# Editing an antibody against an acyl carrier protein

How can an antibody grip a surface where oily side chains lie beside acidic ones? Covering the first releases water favorably, while burying the second costs energy unless polar partners replace that water. This is the problem posed by an acyl carrier protein from Microbacteriaceae. All structures and binding outcomes here are computed, not measured.

Target: MADRAQFLSFLEEILEAPGGSVAFESDLEELGWDSLSDLGFIAGVDERFGKTVDPERLAESETPNDLYTLVFG

Starting antibody Fv: VH: QVQLVQSGAEVKKPGASVKVSCKASGYTFTSYRIHWVRQAPGQGLEWMGWIDPESGDTNYAQKFQGRVTMTRDTSISTAYMELSRLRSDDTAVYYCARSRFPLFRGTFTIDNYWGQGTLVTVSS VL: DIQMTQSPSSLSASVGDRVTITCRASQSISFLLNWYQQKPGKAPKLLIYAASYLQSGVPSRFSGSGSGTDFTLTISSLQPEDFATYYCQQWYNYPRTFGQGTKVEIK

In silico complex, binder last:
Amino acid sequence: MADRAQFLSFLEEILEAPGGSVAFESDLEELGWDSLSDLGFIAGVDERFGKTVDPERLAESETPNDLYTLVFG
Amino acid sequence: QVQLVQSGAEVKKPGASVKVSCKASGYTFTSYRIHWVRQAPGQGLEWMGWIDPESGDTNYAQKFQGRVTMTRDTSISTAYMELSRLRSDDTAVYYCARSRFPLFRGTFTIDNYWGQGTLVTVSS
Amino acid sequence: DIQMTQSPSSLSASVGDRVTITCRASQSISFLLNWYQQKPGKAPKLLIYAASYLQSGVPSRFSGSGSGTDFTLTISSLQPEDFATYYCQQWYNYPRTFGQGTKVEIK
Repeated sequence: MADRAQFLSFLEEILEAPGGSVAFESDLEELGWDSLSDLGFIAGVDERFGKTVDPERLAESETPNDLYTLVFG
Repeated sequence: QVQLVQSGAEVKKPGASVKVSCKASGYTFTSYRIHWVRQAPGQGLEWMGWIDPESGDTNYAQKFQGRVTMTRDTSISTAYMELSRLRSDDTAVYYCARSRFPLFRGTFTIDNYWGQGTLVTVSS
Repeated sequence: DIQMTQSPSSLSASVGDRVTITCRASQSISFLLNWYQQKPGKAPKLLIYAASYLQSGVPSRFSGSGSGTDFTLTISSLQPEDFATYYCQQWYNYPRTFGQGTKVEIK
């Protein structure tokens, strides 16, 4: 089970966002999440957490909490 | 510059084992998984598995589970692939490869580097 | 395991021709497909990643398209140095799997 703070930090890396700028209830679209963010997320989740991301389920995600649930469940 | 340099060609008899080395230079060895891919003569590419050099964790293709062992020695930045109970259809060129998708939005270059390949011939 | 099937297995073409190679996955892999070029005696070289992104240093005559199960590599104007075998590879899941290859010969 991944640390929730570690997960937010991972998303901040993908977005190149300042530390503390991403919360679980944030709006991914307002954070600038796009198709390149999807690509980085899929690759990074495999490399960092050892899990496979379904891109179609990823496309349904609207918040970091949705992303966390998609990976960890 | 990033290099993966593999050990030399080997000739083995059926039933033997082979251990191929892959020495990395030009980057932080423990930061990237090493994949092993083989190619039988005149055939396509076949993924065998990966090792995480930091943890030593591995992921093997089911076809090779029980016959392949991937290890590393971080003090000399070298990965190893050992294949046991060799048979003639294990004759192939064995490659090590490093690959990672960069997370940063400003680049779309995947880090993708391959060793030169090691021919392993299994014949009686 | 996800089976990757390439067509054709081989082809011959002239310099300047448009060449199209296809790759079909046995199940959806979304856009998680790479294309490699391999010349005799050499390791594979990445050309295209994530179906359509051109790797740095690869000539713009190479392009990729497709999503789901059907993918295409196109060489818009074949050059003598493009004599090689081309492989697709999925990275949707494990084990990673490759197509059987397409050998391109220059006439």

The prefixes H: and L: mark the antibody's heavy and light chains, and target residues have no prefix. Numbering is sequential along each chain.

## Trial 1

What happens with H:R33N in CDR-H1, plus H:L103Y and H:F108W in CDR-H3?

Result: A large predicted loss, with no reliable bound structure. H:R33 originally forms a salt bridge with D46, which neutral asparagine cannot do. The larger rings may also fit poorly where H:L103 meets F10 and G40 and H:F108 meets L36.

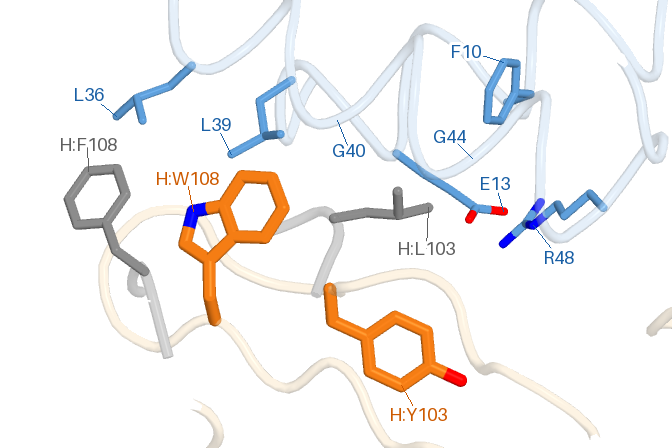
H:L103Y and H:F108W near F10, L36 and G40, with old side chains gray, new ones orange and target residues blue. These views use one predicted model apiece and draw its polar contacts as dashes; the discussion ignores those that don't recur across predictions.

## Trial 2

How do H:F101L, H:R105D, H:G106T and L:F31Y fare?

Result: They bring a predicted loss. H:L101 reaches A43, G44 and E47 but gives up L39, G40 and the backbone hydrogen bond to E47. H:D105 loses the arginine's contacts with L15 and D34, perhaps through repulsion between acids. H:T106 grazes E16, and L:Y31 keeps L39 but leaves I42 and P55.

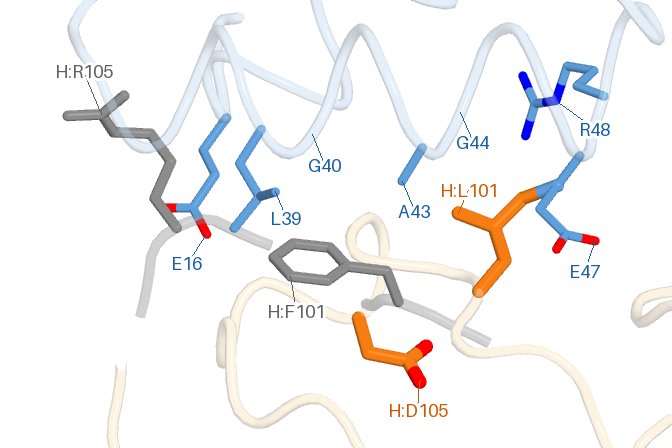
H:F101L and H:R105D with E16, L39, A43 and E47.

## Trial 3

What about H:R105V, L:F31M, L:L32Y and L:Y92K?

Result: The predicted loss is large, and the antibody's placement is uncertain. Valine cannot keep the D34 salt bridge, and the light-chain edits all alter side chains that rested on P55. Their separate effects are unknown.

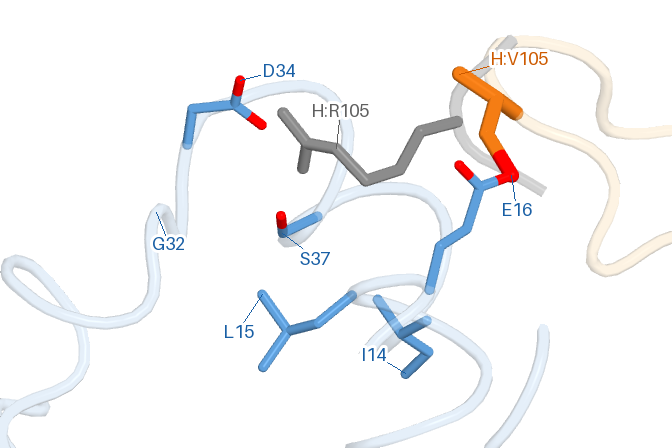
H:R105V with L15, E16 and D34.

## Trial 4

What follows from H:F101E, H:R105M and L:S30W?

Result: A large predicted loss, without a dependable model of the complex. Glutamate puts a charge where phenylalanine covered L39, G40 and A43, close to acidic E47, which is plausibly costly. Methionine removes the charge facing D34, and tryptophan adds bulk beside P55.

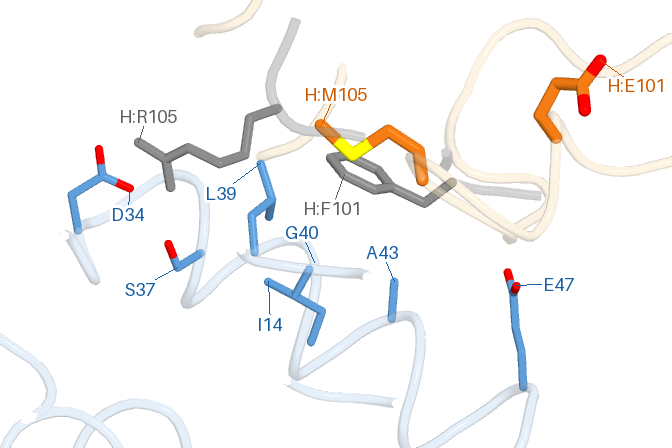
H:R105M and H:F101E overlaid on the earlier pose, with D34, A43 and E47.

## Trial 5

How does the design respond to H:R105P, L:W91F and L:Y92K?

Result: It takes a large predicted loss and cannot be placed reliably. Proline removes the charge that paired with D34 and may constrain CDR-H3. In CDR-L3, the ring over L39 and A43 shrinks, and lysine replaces the ring on P55. The starting antibody remains the best design so far.

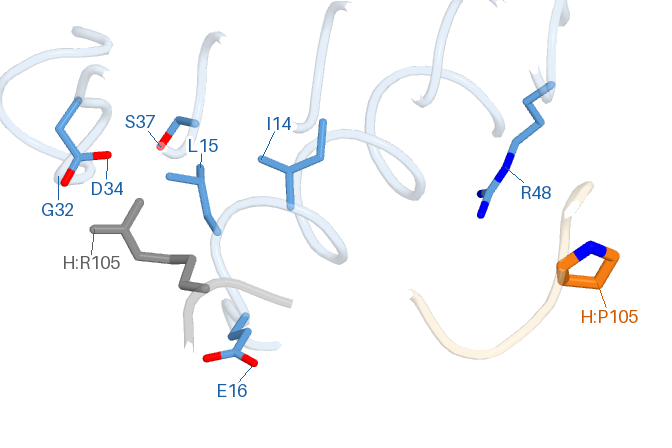
H:R105P overlaid on the earlier pose, with L15, E16 and D34.

## Trial 6

What do H:P102S, L:F31N and L:S52D do?

Result: They give a predicted gain and are carried forward. None of the new residues steadily touches the target, and L:N31 gives up packing on L39, I42 and P55. In CDR-H3, the H:G106 backbone gains a hydrogen bond to E16, while H:L103 leaves F10, H:F104 leaves E16 and H:R105 loses its D34 salt bridge. Removing proline may let the loop settle differently, but the contacts alone do not explain the gain.

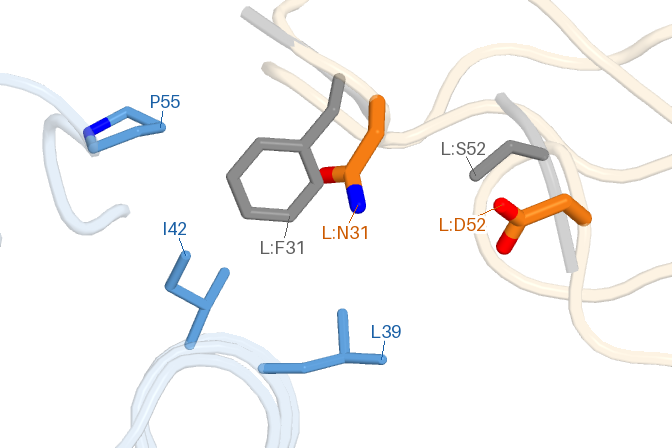
L:F31N and L:S52D with L39, I42 and P55.

## Trial 7

What comes of H:F101I, H:I110A, L:N31S and L:N93D?

Result: A predicted gain makes this the best design so far. H:I101 only brushes A43, L:S31 and L:D93 lightly touch L39 and T52 respectively, and H:A110 has no steady contact. L39 now lies against H:F108 instead of L:A50 and L:W91. The ring at H:101 thus seems dispensable here, though the source of the gain is unclear.

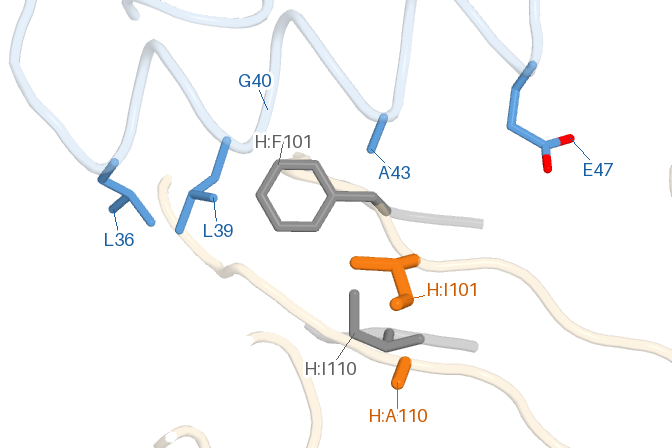
H:F101I and H:I110A with L39, A43 and E47.

## Trial 8

How do H:R33Y, H:R100N, L:L32W and L:D93N compare?

Result: They produce a large predicted loss and no trustworthy pose. In the best design so far, H:R33 pairs with D46 and E47, and H:R100 with E47. Neutral replacements probably leave these acids poorly compensated. Tryptophan may also crowd I42, while L:D93N reverts a residue that only grazed T52.

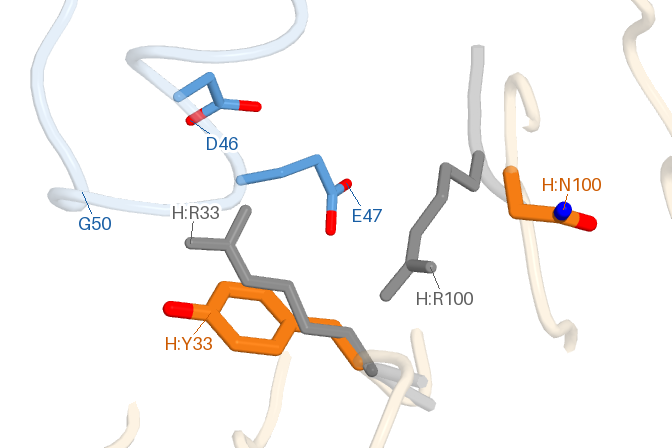
H:R33Y and H:R100N overlaid on the earlier pose, with D46, E47 and G50.

## Trial 9

What is the effect of L:S30F, L:S31N and L:Y92W?

Result: A predicted loss. Both new rings keep P55, with L:F30 adding I42 and L:W92 adding T52 and D54. L:N31 skims L39, as serine did. Wider contact does not pay here, possibly because covering polar T52 and D54 displaces water without supplying hydrogen bonds.

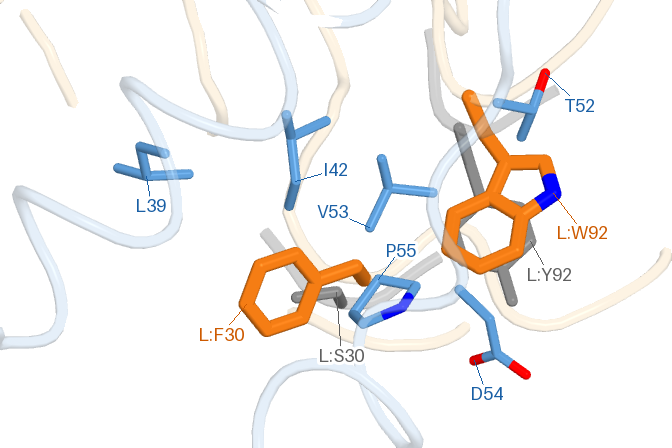
L:Y92W and L:S30F with I42, T52, D54 and P55.

## Trial 10

Where do H:R33N, H:L103F, L:Y53L and L:Y94R lead?

Result: To a large predicted loss, with the binding geometry unresolved. H:R33 and L:Y94 both hydrogen-bonded to D46, and a new arginine at L:94 apparently cannot rescue the combination. The other edits alter side chains that sat against I14, L36 and G40 (H:L103) and L39 (L:Y53), and may share the cost.

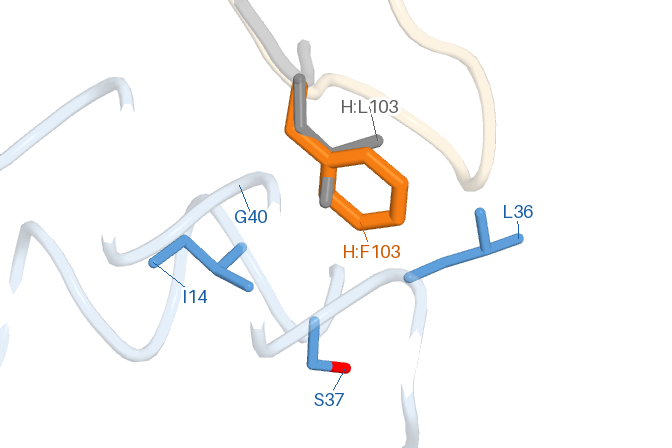
H:L103F with I14, L36, S37 and G40.

## Trial 11

What happens with H:G106A, L:Y92T, L:Y94W and L:R96K?

Result: The outcome is a large predicted loss. L:W94 and L:K96 preserve the hydrogen bond and salt bridge to D46, but H:A106 loses the backbone bond to E16 and L:T92 leaves P55. The antibody shifts, pulling H:L103 off L36 and both H:F108 and L:Y53 off L39, which L:L32 picks up. Keeping D46 paired appears insufficient when the surrounding fit changes.

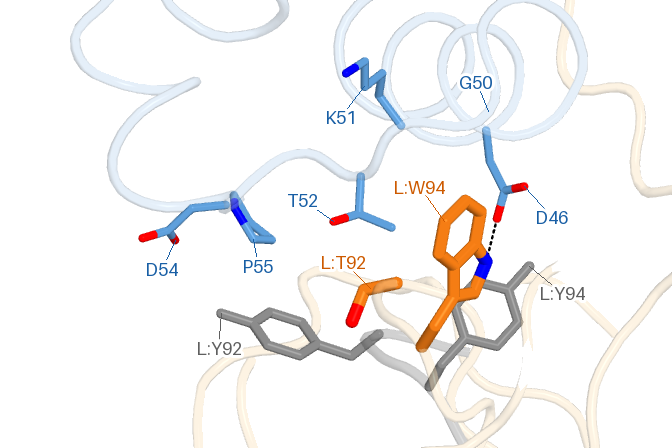
L:Y94W and L:Y92T with D46, G50, T52 and P55.

## Trial 12

How do H:I101M, H:R105L, H:G106P and L:A50S perform?

Result: Together they cause a large predicted loss. Proline has no backbone NH, and the hydrogen bond to E16 disappears, while nonpolar H:L105 settles against that acid. H:M101 brushes E47, and L:S50 rests on L39. The unedited H:R100 loses its E47 salt bridge, so poorer pairing of the acids may be responsible.

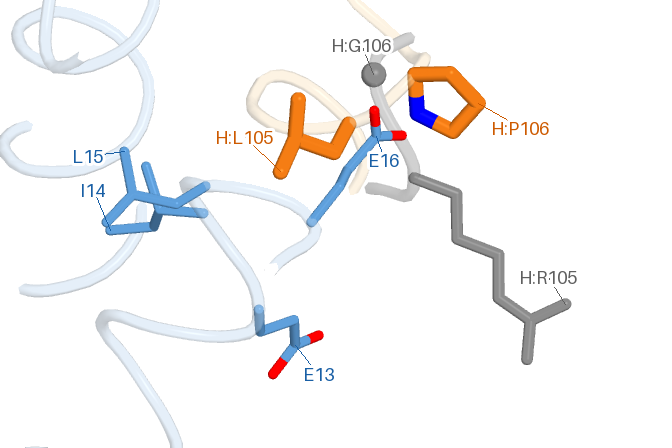
H:G106P and H:R105L with I14, L15 and E16.

## Trial 13

What about H:R100P, H:I101F, H:F108I and L:W91F?

Result: A large predicted loss. Proline abolishes the H:R100 salt bridge to E47, and H:F101 only grazes A43 and E47. H:I108 meets G40 instead of L36 and L39, and L:F91 loses A43. New contacts elsewhere, including a hydrogen bond from L:Y53 to S35, apparently do not compensate.

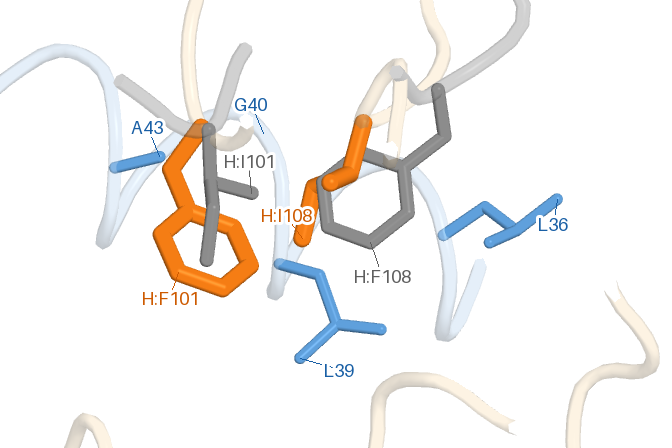
H:F108I and H:I101F with L36, L39, G40 and A43.

## Trial 14

What follows from H:I101Y, H:F108Y, L:L32Y and L:Y53W?

Result: The predicted loss is large, and no convincing complex emerges. Each edit enlarges a side chain facing the helical surface of L36, L39, I42 and A43. Crowding is a reasonable guess, though there are no dependable contacts to confirm it.

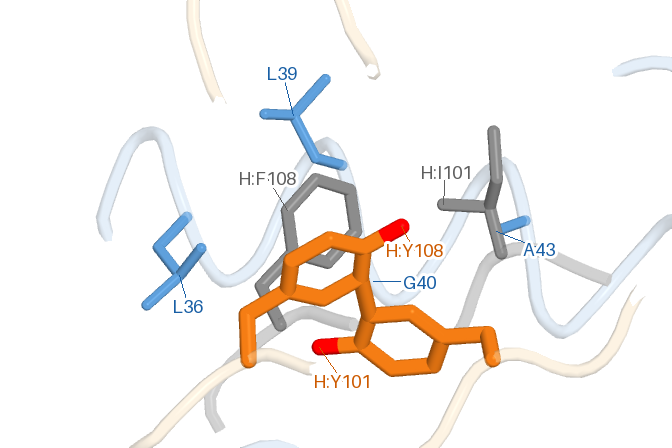
H:I101Y and H:F108Y overlaid on the earlier pose, with L36, L39 and A43.

## Trial 15

How does the design respond to H:F108L and L:Y92K?

Result: It shows a predicted gain, and both edits are kept. H:L108 retains L39 but releases L36, and L:K92 still lies against P55. H:R33 adds packing on D46, while the H:G106 bond to E16 disappears. Leucine may fit the helix more easily, and lysine may suit an acidic target. Neither edit is isolated, and L:Y92K also appears in losing combinations in trials 3 and 5.

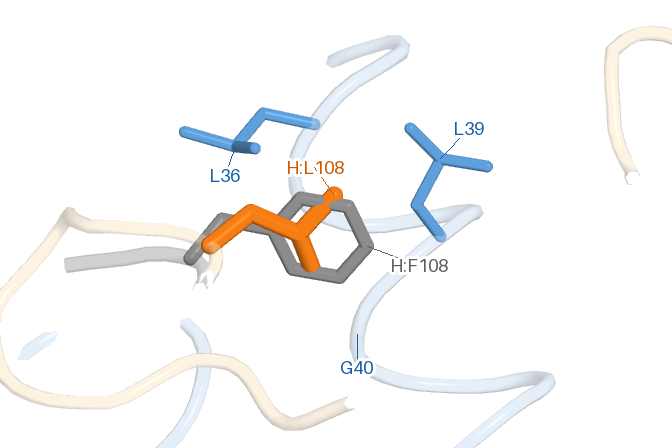
H:F108L with L36, L39 and G40.

## Which design is best overall?

The design from trial 15 is best, with a large predicted gain over the start. It carries H:F101I, H:P102S, H:F108L, H:I110A, L:F31S, L:S52D, L:Y92K and L:N93D.

Final design: VH: QVQLVQSGAEVKKPGASVKVSCKASGYTFTSYRIHWVRQAPGQGLEWMGWIDPESGDTNYAQKFQGRVTMTRDTSISTAYMELSRLRSDDTAVYYCARSRISLFRGTLTADNYWGQGTLVTVSS VL: DIQMTQSPSSLSASVGDRVTITCRASQSISSLLNWYQQKPGKAPKLLIYAADYLQSGVPSRFSGSGSGTDFTLTISSLQPEDFATYYCQQWKDYPRTFGQGTKVEIK

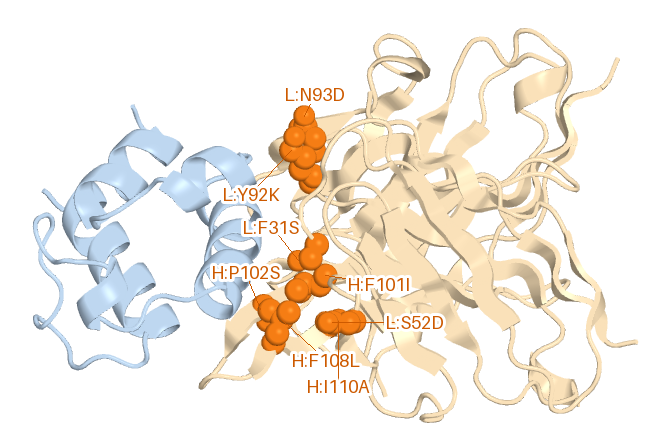
The final complex, with the target pale blue, the binder pale orange and side chains that differ from the start as orange spheres.

## What does this target want from a binder?

The predictions favor positive charges and hydrogen-bond donors around D46 and E47, supplied by H:R33, H:R100, L:R96 and L:Y94. Beside them, they favor leucines on the nonpolar surface: H:L103 on I14, L36 and G40, H:L108 on L39, and L:L32 on I42. Aromatic L:Y53 and L:W91 cover L39 and A43, while small L:S30 and flexible L:K92 meet P55.

Because the edits come in groups, single-position preferences remain inferences. The predictions disfavor combinations that remove the arginines facing D46 and E47, put acids at H:101 or H:105, or load the interface with larger rings. Every combination replacing H:R105 also loses, although its D34 salt bridge appears dispensable.